Client: The target is an addiction module toxin of the RelE/StbE family.

Target sequence: MSYYNVEMTEKAKKQLLKMDSRTQIFILNYLKNTIEKLENPRSQGKLLRGKYKGSWRYRVGNYRLLATINDKKVLIYVFEIGHRREVYR

Starting nanobody sequence: DVQLVESGGGLVQAGGSLRLSCAASGFTFDDLYTYWGRQAPGKGREWVSGISGSFGLKAYAKSVKGRFTISRDNAKNTLYLQMNNLKPEDTALYYCARVDSANIDLEYWGQGTQVTVSS

Folding the sequences together gives this model.
């Protein structure tokens, strides 16, 4: 029971679709070939605090992926994709 | 009105096979993460197998890997679980579920279909 599926919320899918095709492929390949193959979904990335308390952050290139990890559903649910230098208020 | 209806359960001898079906309305299986779970009498729910909507990638619990195959038929809007080489410990109520489009803690599930494996 080591491998988790990855899925994107509707919001994250919309964010990804606004990016250019090369970036979409880059992020999708990271999800498929790296994150879904982790035996421990928490072996990469960081636990977040504050506004996103309890959520997990992965990084690939200049992008951050915010996710919720649910061990009962064996799922990594990406809810936000953004450039690491974007400021959200 | 999201609805999930499981079928295909039954009584089978150890070593046998069954194919479970989960018919959906109100959504399509290629949109979101869906999975099969099971609950044996007196035990909690156990995740069995999942399939991502975005990637179509399949995952299995260690106890069923190599014996069970999850699949979906988008034209029939149906999720399947092919169960081979069944064991008595596979006896459970099997249900399918879909996560909410935004909140991982919310989900929709059906009433389930009983699988009983005799030794």
């Amino acid at each position: 029971m080591s491998y988790y599926n990855v899925e994107m919320t509707e919001k994250a899918k919309k964010q990804l679709l606004k990016m250019d095709s090369r970036t979409q492929i880059f992020i999708l390949n990271y999800l498929k070939n790296t994150i879904e193959k982790l035996e421990n979904p928490r072996s990469q990335g960081k636990l977040l605090r504050g506004k996103y308390k309890g959520s997990w952050r992965y990084r690939v290139g200049n992008y951050r992926l915010l996710a919720t990890i649910n061990d009962k559903k064996v799922l990594i649910y990406v809810f936000e994709i953004g450039h690491r230098r974007e400021v959200y208020r | 009105d999201v609805q999930l209806v499981e079928s295909g359960g039954g009584l089978v001898q150890a070593g046998g096979s069954l194919r479970l079906s989960c018919a959906a309305s109100g959504f399509t299986f290629d949109d979101l993460y869906t999975y099969w779970g099971r609950q044996a009498p007196g035990k909690g729910r156990e995740w069995v197998s999942g399939i991502s909507g975005s990637f179509g990638l399949k995952a299995y619990a260690k106890s069923v890997k190599g014996r069970f195959t999850i699949s979906r038929d988008n034209a029939k809007n149906t999720l399947y679980l092919q169960m081979n080489n069944l064991k008595p410990e596979d006896t459970a109520l099997y249900y399918c579920a879909r996560v909410d489009s935004a909140n991982i803690d919310l989900e929709y599930w059906g009433q389930g279909t009983q699988v009983t494996v005799s030794s």

Consultant: All the structures and binding effects discussed here are computed, not measured.

Client: With residues numbered sequentially along each chain, does the nanobody gain or lose affinity with p.Gly50Asn + p.Ile51Arg?

Consultant: It loses a great deal of predicted affinity, so the starting design remains the baseline. Both original CDR2 residues only graze target Asn5, yet this candidate has no reliable binding arrangement. Larger side chains may crowd or reshape the base of the loop.

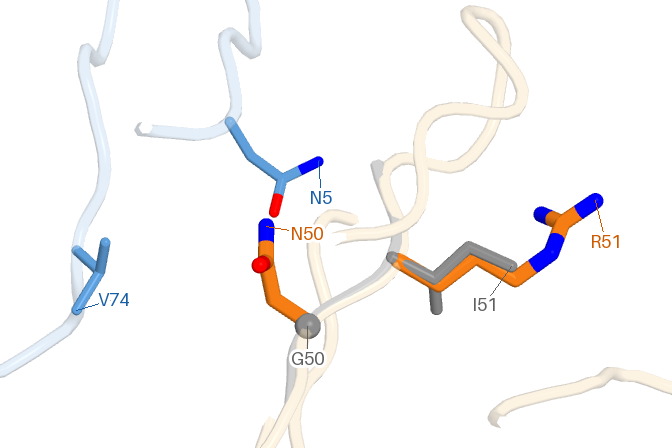
p.Gly50Asn + p.Ile51Arg overlaid on the baseline pose, with old side chains gray, new ones orange, and target Asn5 and Val74 blue. Here and below, any dashes link polar atoms that lie close in one sampled model; the description keeps to bonds found in a majority of the models.

Client: Is p.Ile104Val + p.Leu106Val bad news for binding?

Consultant: No, it is predicted to be good news, and both substitutions enter the baseline. In CDR3, Val104 still rests against target Thr68, Asn70 and Tyr77 and keeps a backbone hydrogen bond to Lys73, but no longer reaches Leu75. Binder position 106 loses its faint contact with target Lys73, and binder Tyr33 loses its backbone hydrogen bond to target Glu7. These losses don't explain the improvement.

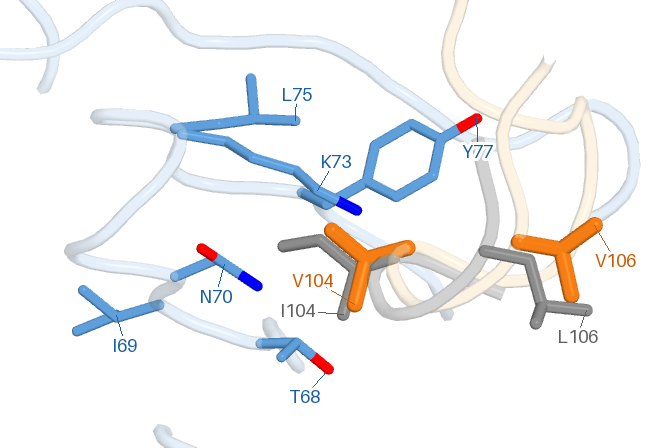
p.Ile104Val + p.Leu106Val beside target Thr68, Asn70, Lys73, Leu75 and Tyr77.

Client: Is p.Asp31Lys + p.Val104Lys beneficial, detrimental or neutral?

Consultant: Strongly detrimental in the prediction, with no dependable pose. In the baseline, the backbone of CDR1 Asp31 bonds to target Lys13, and that of binder Val104 to target Lys73. Each substitution brings positive charge near a target lysine, so repulsion is plausible, as is lost packing at 104.

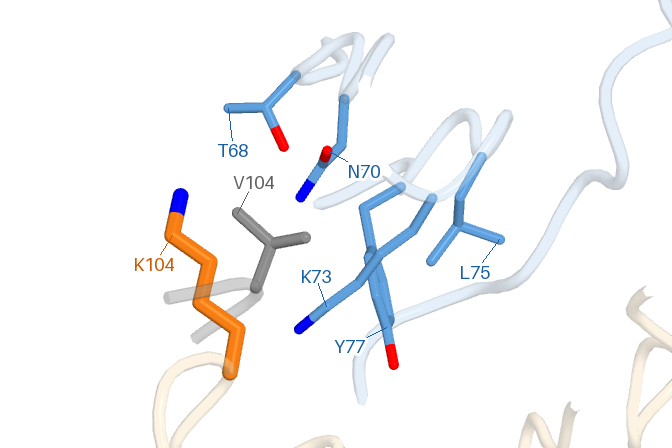
p.Val104Lys beside target Thr68, Asn70, Lys73 and Tyr77.

Client: Does p.Ser52Val + p.Gly53Glu raise or lower affinity?

Consultant: Computed affinity falls sharply, and the candidate cannot be placed with confidence. Binder Ser52 lies lightly along the target strand from Asn5 to Glu7, while the Gly53 backbone bonds to that Glu7. A glutamate at 53 could both crowd the strand and repel its acidic side chain.

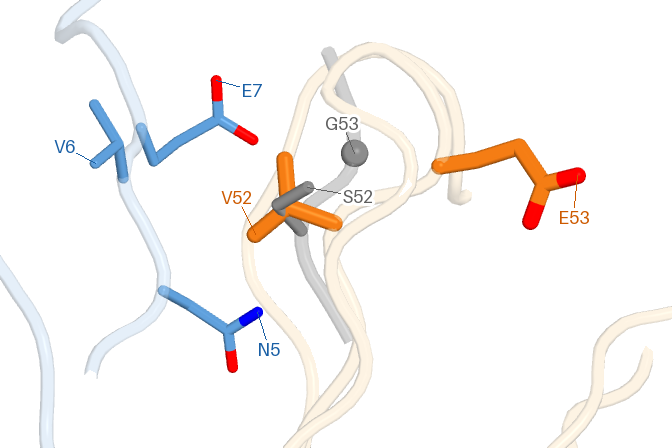
p.Ser52Val + p.Gly53Glu overlaid on the baseline pose near target Asn5, Val6 and Glu7.

Client: Would p.Phe55Val + p.Ser101Asp + p.Val104Leu be bad news?

Consultant: Yes, very bad news by prediction, and no clear complex emerges. Binder Phe55 covers target Val6, Leu28, Leu31 and Lys32, a largely hydrophobic patch that valine probably cannot fill. Binder Ser101 pairs backbones with target Glu10, so aspartate would bring like charges together, and leucine changes the packing shape at 104. Their effects cannot be separated.

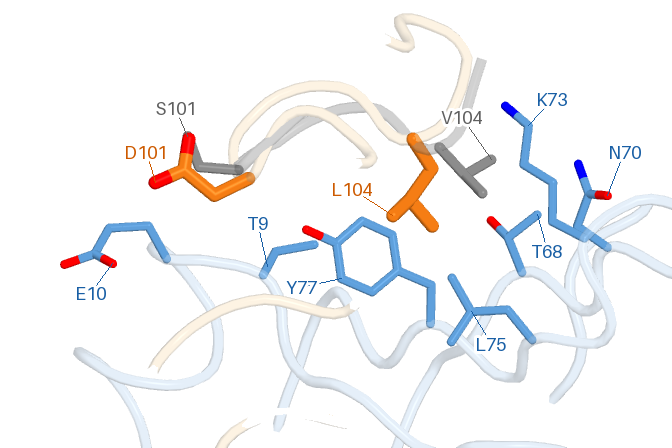
p.Ser101Asp + p.Val104Leu overlaid on the baseline pose near target Glu10, Thr68, Asn70 and Tyr77.

Client: Which label fits p.Ala102Arg + p.Val104Pro + p.Asp105Asn?

Consultant: Detrimental, by a wide computed margin, with the pose unresolved. Binder Ala102 only skims target Thr9 and Tyr77, as binder Asp105 does target Asn70 and Lys73. Between them, Val104 makes the firmer contacts, and proline there might bend CDR3 out of position.

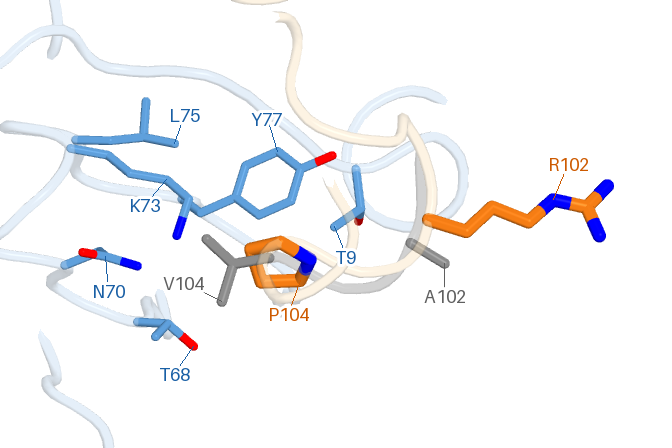
p.Ala102Arg + p.Val104Pro beside target Thr9, Asn70, Lys73 and Tyr77.

Client: Does p.Asp31Lys + p.Ser54Tyr gain or lose affinity?

Consultant: It loses predicted affinity. Binder Ser54 hydrogen-bonds to target Glu7 through both backbone and side chain, and tyrosine trades those bonds for packing against target Leu28. That looks a poor exchange, even though binder Tyr33 regains its bond to target Glu7 and adds packing against Lys73. Binder Lys31 keeps the backbone bond to target Lys13, which hints that p.Val104Lys is the larger problem in the earlier double-lysine candidate.

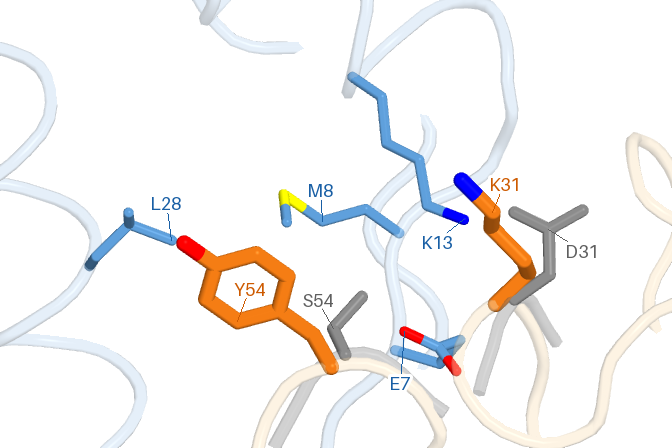
p.Asp31Lys + p.Ser54Tyr beside target Glu7, Met8, Lys13 and Leu28.

Client: Is p.Gly50Gln + p.Phe55Met + p.Glu107Trp bad news?

Consultant: Yes, modelled binding is far worse, without a trustworthy pose. The candidate removes binder Glu107's salt bridge to target Lys73, takes the aromatic ring off the hydrophobic patch, and adds bulk near target Asn5. Any of these could contribute.

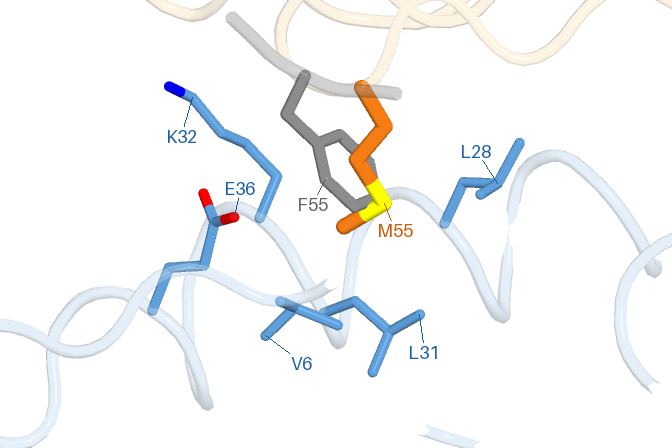
p.Phe55Met beside target Val6, Leu28, Leu31, Lys32 and Glu36.

Client: How would you label p.Tyr33His + p.Val104Asn?

Consultant: Severely detrimental, as computed, and the binding arrangement is uncertain. In CDR1, Tyr33 lies against target Asn5, Glu7 and Leu75 and hydrogen-bonds to the Lys73 backbone. Histidine may be too short to span these strands, while asparagine puts a polar group where binder Val104 supplies nonpolar packing.

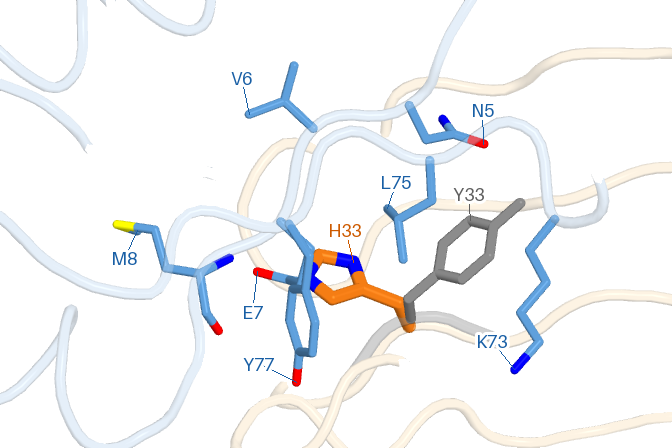
p.Tyr33His overlaid on the baseline pose near target Asn5, Glu7, Lys73 and Leu75.

Client: Does affinity rise or fall with p.Asp31Glu + p.Ile51Thr + p.Ser101Arg?

Consultant: Predicted affinity rises, and all three substitutions join the baseline. Binder Arg101 keeps the backbone hydrogen bonds to target Glu10 and Tyr77 and adds a salt bridge to Glu10. Binder Glu31 retains the backbone bond to target Lys13, and binder Thr51 still only brushes target Asn5. Binder Tyr33 also recovers its bond to target Glu7 and packs against Lys73. The new charge pair is a likely contributor, though this candidate doesn't isolate it.

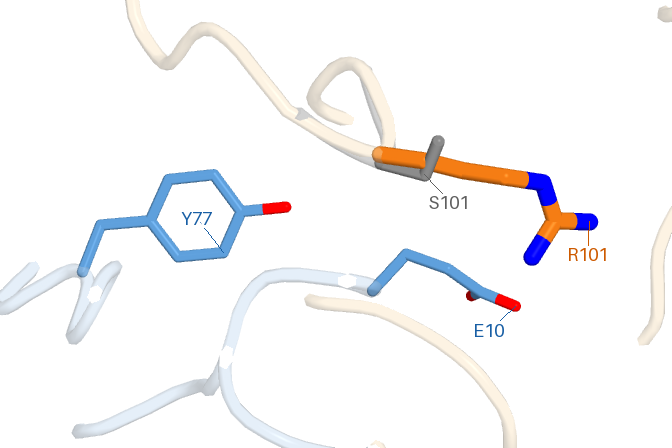
p.Ser101Arg beside target Glu10 and Tyr77.

Client: Is p.Tyr33Arg + p.Phe55Lys bad news against that baseline?

Consultant: Yes, the expected loss is large, and no convincing complex forms. Both aromatic residues become flexible and positively charged. Target Glu7 adjoins binder Tyr33 and target Glu36 adjoins binder Phe55, but nearby opposite charges apparently cannot make up for the lost ring packing.

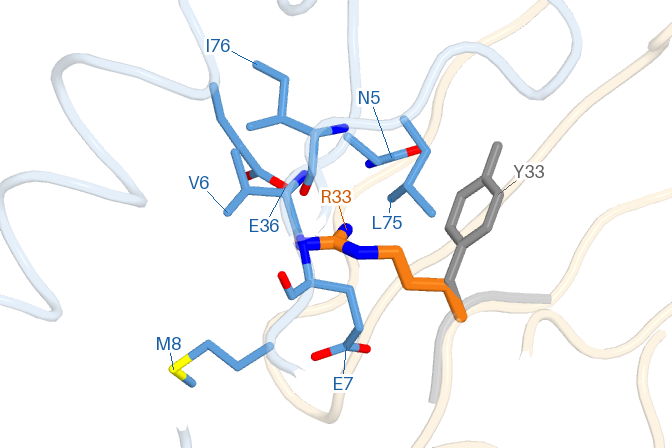
p.Tyr33Arg overlaid on the baseline pose near target Asn5, Glu7, Glu36 and Leu75.

Client: Is p.Ser52Arg + p.Leu57Phe + p.Glu107Ile beneficial, detrimental or neutral?

Consultant: Highly detrimental in the model, leaving the pose in doubt. In the current baseline, binder Ser52 sits against target Asn5 and bonds to the Val6 backbone, while binder Leu57 makes a backbone bond to target Asn5 and leans on Glu36. Bulkier residues may disrupt that close fit, and isoleucine at 107 cannot form the salt bridge to target Lys73.

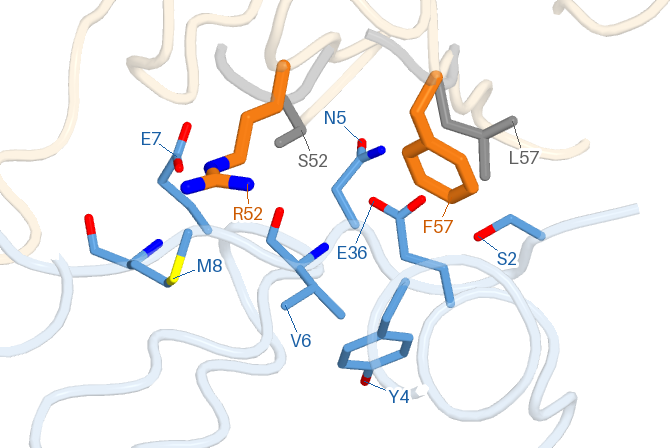
p.Ser52Arg + p.Leu57Phe overlaid on the baseline pose near target Asn5, Val6, Glu7 and Glu36.

Client: Does p.Ser54Ala + p.Ala102Ser gain or lose affinity?

Consultant: It loses computed affinity. Binder Ala54 makes neither of serine's hydrogen bonds to target Glu7 and merely grazes Glu7 and Met8. Binder Ser52 also loses its bond to target Val6, while binder position 102 keeps its light contact with target Thr9 and Tyr77. As with tyrosine at 54, this suggests that the serine hydroxyl helps hold CDR2 against the strand.

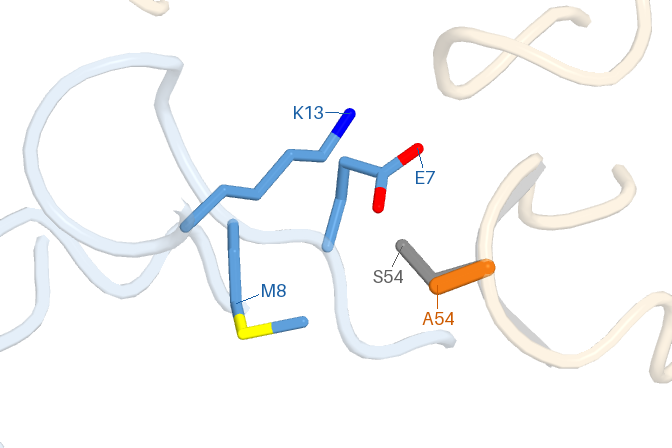
p.Ser54Ala beside target Glu7, Met8 and Lys13.

Client: Would p.Gly53Arg + p.Val99Trp be bad news?

Consultant: Yes, predicted binding is much poorer, with no settled pose. Arginine at binder position 53 could attract target Glu7, yet candidates with either charge there fare badly, so size or backbone shape may matter more. Tryptophan may also be too large where binder Val99 meets target Tyr77.

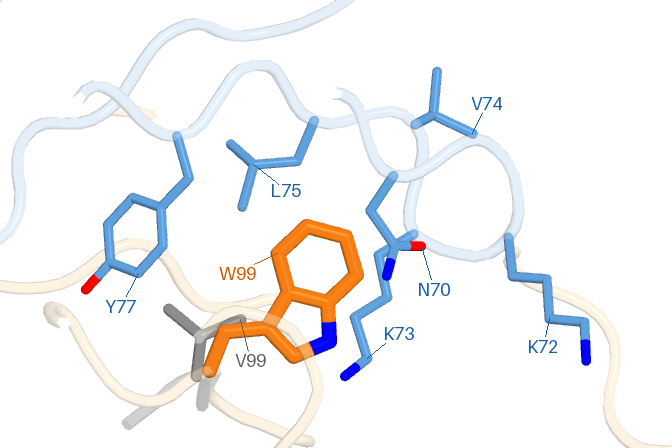
p.Val99Trp overlaid on the baseline pose near target Asn70, Lys73, Leu75 and Tyr77.

Client: What is your label for p.Leu32Met + p.Tyr33Arg?

Consultant: Detrimental, with a steep predicted drop and no reliable placement. Binder Leu32 has only marginal contact with target Glu7, Lys13 and Tyr77, so the extensively engaged Tyr33 is the likelier source of the loss. Every candidate replacing that tyrosine does poorly, though none changes it alone.

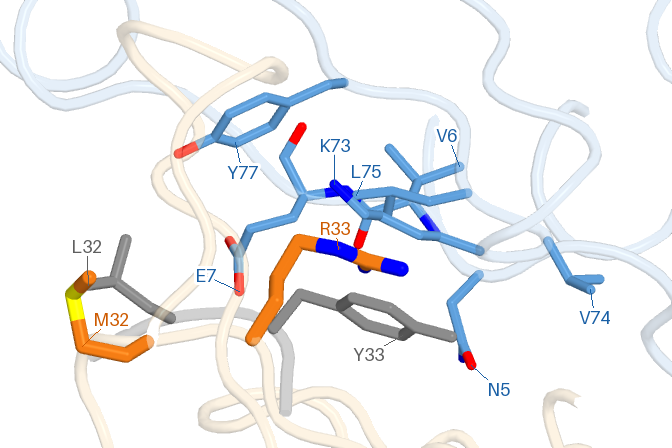
p.Leu32Met + p.Tyr33Arg overlaid on the baseline pose near target Asn5, Glu7, Lys73, Leu75 and Tyr77.

Client: Does p.Thr51Asp + p.Gly53Leu + p.Ala102Gly raise or lower affinity?

Consultant: It lowers modelled affinity greatly, and the complex is poorly defined. Leucine again adds bulk where the binder's Gly53 backbone meets target Glu7. Binder positions 51 and 102 hardly engage the target, but a new charge or extra flexibility could unsettle their loops.

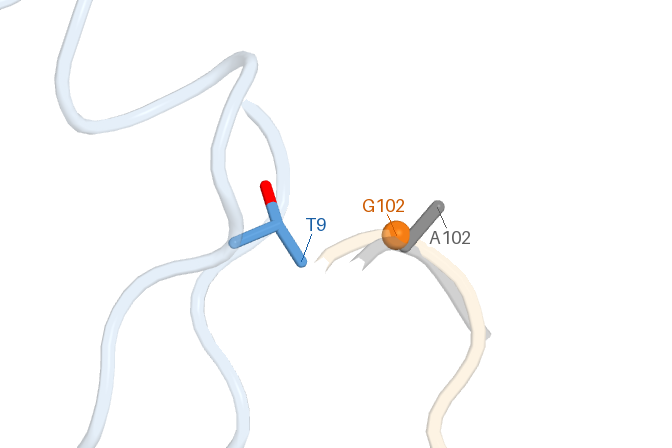
p.Ala102Gly overlaid on the baseline pose near target Thr9.

Client: Is p.Glu31Asp + p.Arg101Ser + p.Ala102Ser bad news?

Consultant: Yes, very bad news in the prediction, with no credible pose. Removing binder Arg101 forfeits the salt bridge to target Glu10. However, Asp31, Ser101 and Ser102 each appear in earlier designs that keep a pose, so the contacts don't explain a loss this large.

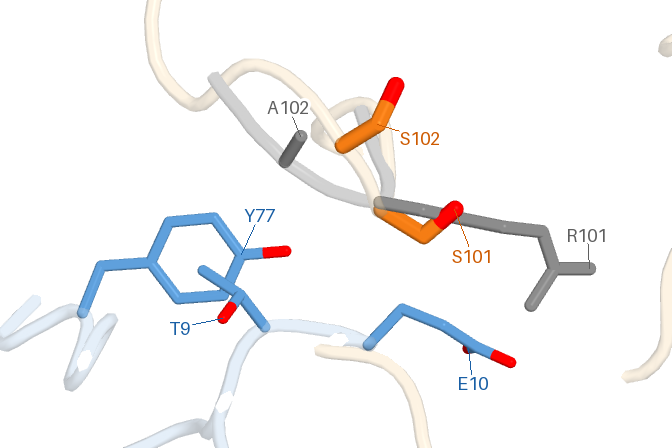
p.Arg101Ser + p.Ala102Ser overlaid on the baseline pose near target Thr9, Glu10 and Tyr77.

Client: Which design comes out best overall?

Consultant: The one carrying p.Asp31Glu + p.Ile51Thr + p.Ser101Arg + p.Ile104Val + p.Leu106Val. It is predicted to bind far better than the starting nanobody, with moderate confidence in the modelled interface.

Final sequence: DVQLVESGGGLVQAGGSLRLSCAASGFTFDELYTYWGRQAPGKGREWVSGTSGSFGLKAYAKSVKGRFTISRDNAKNTLYLQMNNLKPEDTALYYCARVDRANVDVEYWGQGTQVTVSS

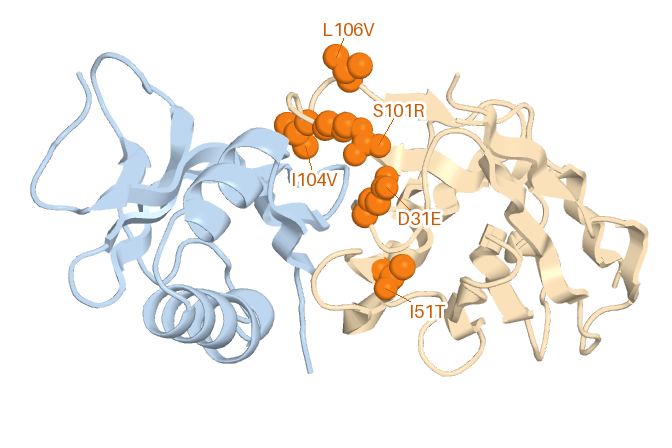
The whole final complex, with the target pale blue, the binder pale orange, and side chains that differ from the start as orange spheres.

Client: What does this target want from a binder?

Consultant: The predictions favor aromatic side chains at binder positions 33 and 55: tyrosine across target Asn5, Glu7, Lys73 and Leu75, and phenylalanine on the patch around target Val6, Leu28 and Leu31. Along the target strand from Asn5 to Glu7, they favor small CDR2 residues that hydrogen-bond at close range, namely Ser52, Gly53 and Ser54, supported by the Leu57 backbone.

In CDR3, they favor compact, nonpolar Val99 and Val104 against target Tyr77, and complementary charges, with binder Arg101 facing target Glu10 and binder Glu107 facing target Lys73. Binder Tyr35 and Trp47 also pack against that lysine, though no candidate tests them.

They disfavor bulk at binder positions 50, 52 and 53, loss of either aromatic anchor or of Ser54, and charged or polar residues, proline or even leucine at 104. Because every candidate combines substitutions, these preferences for individual positions remain inferences.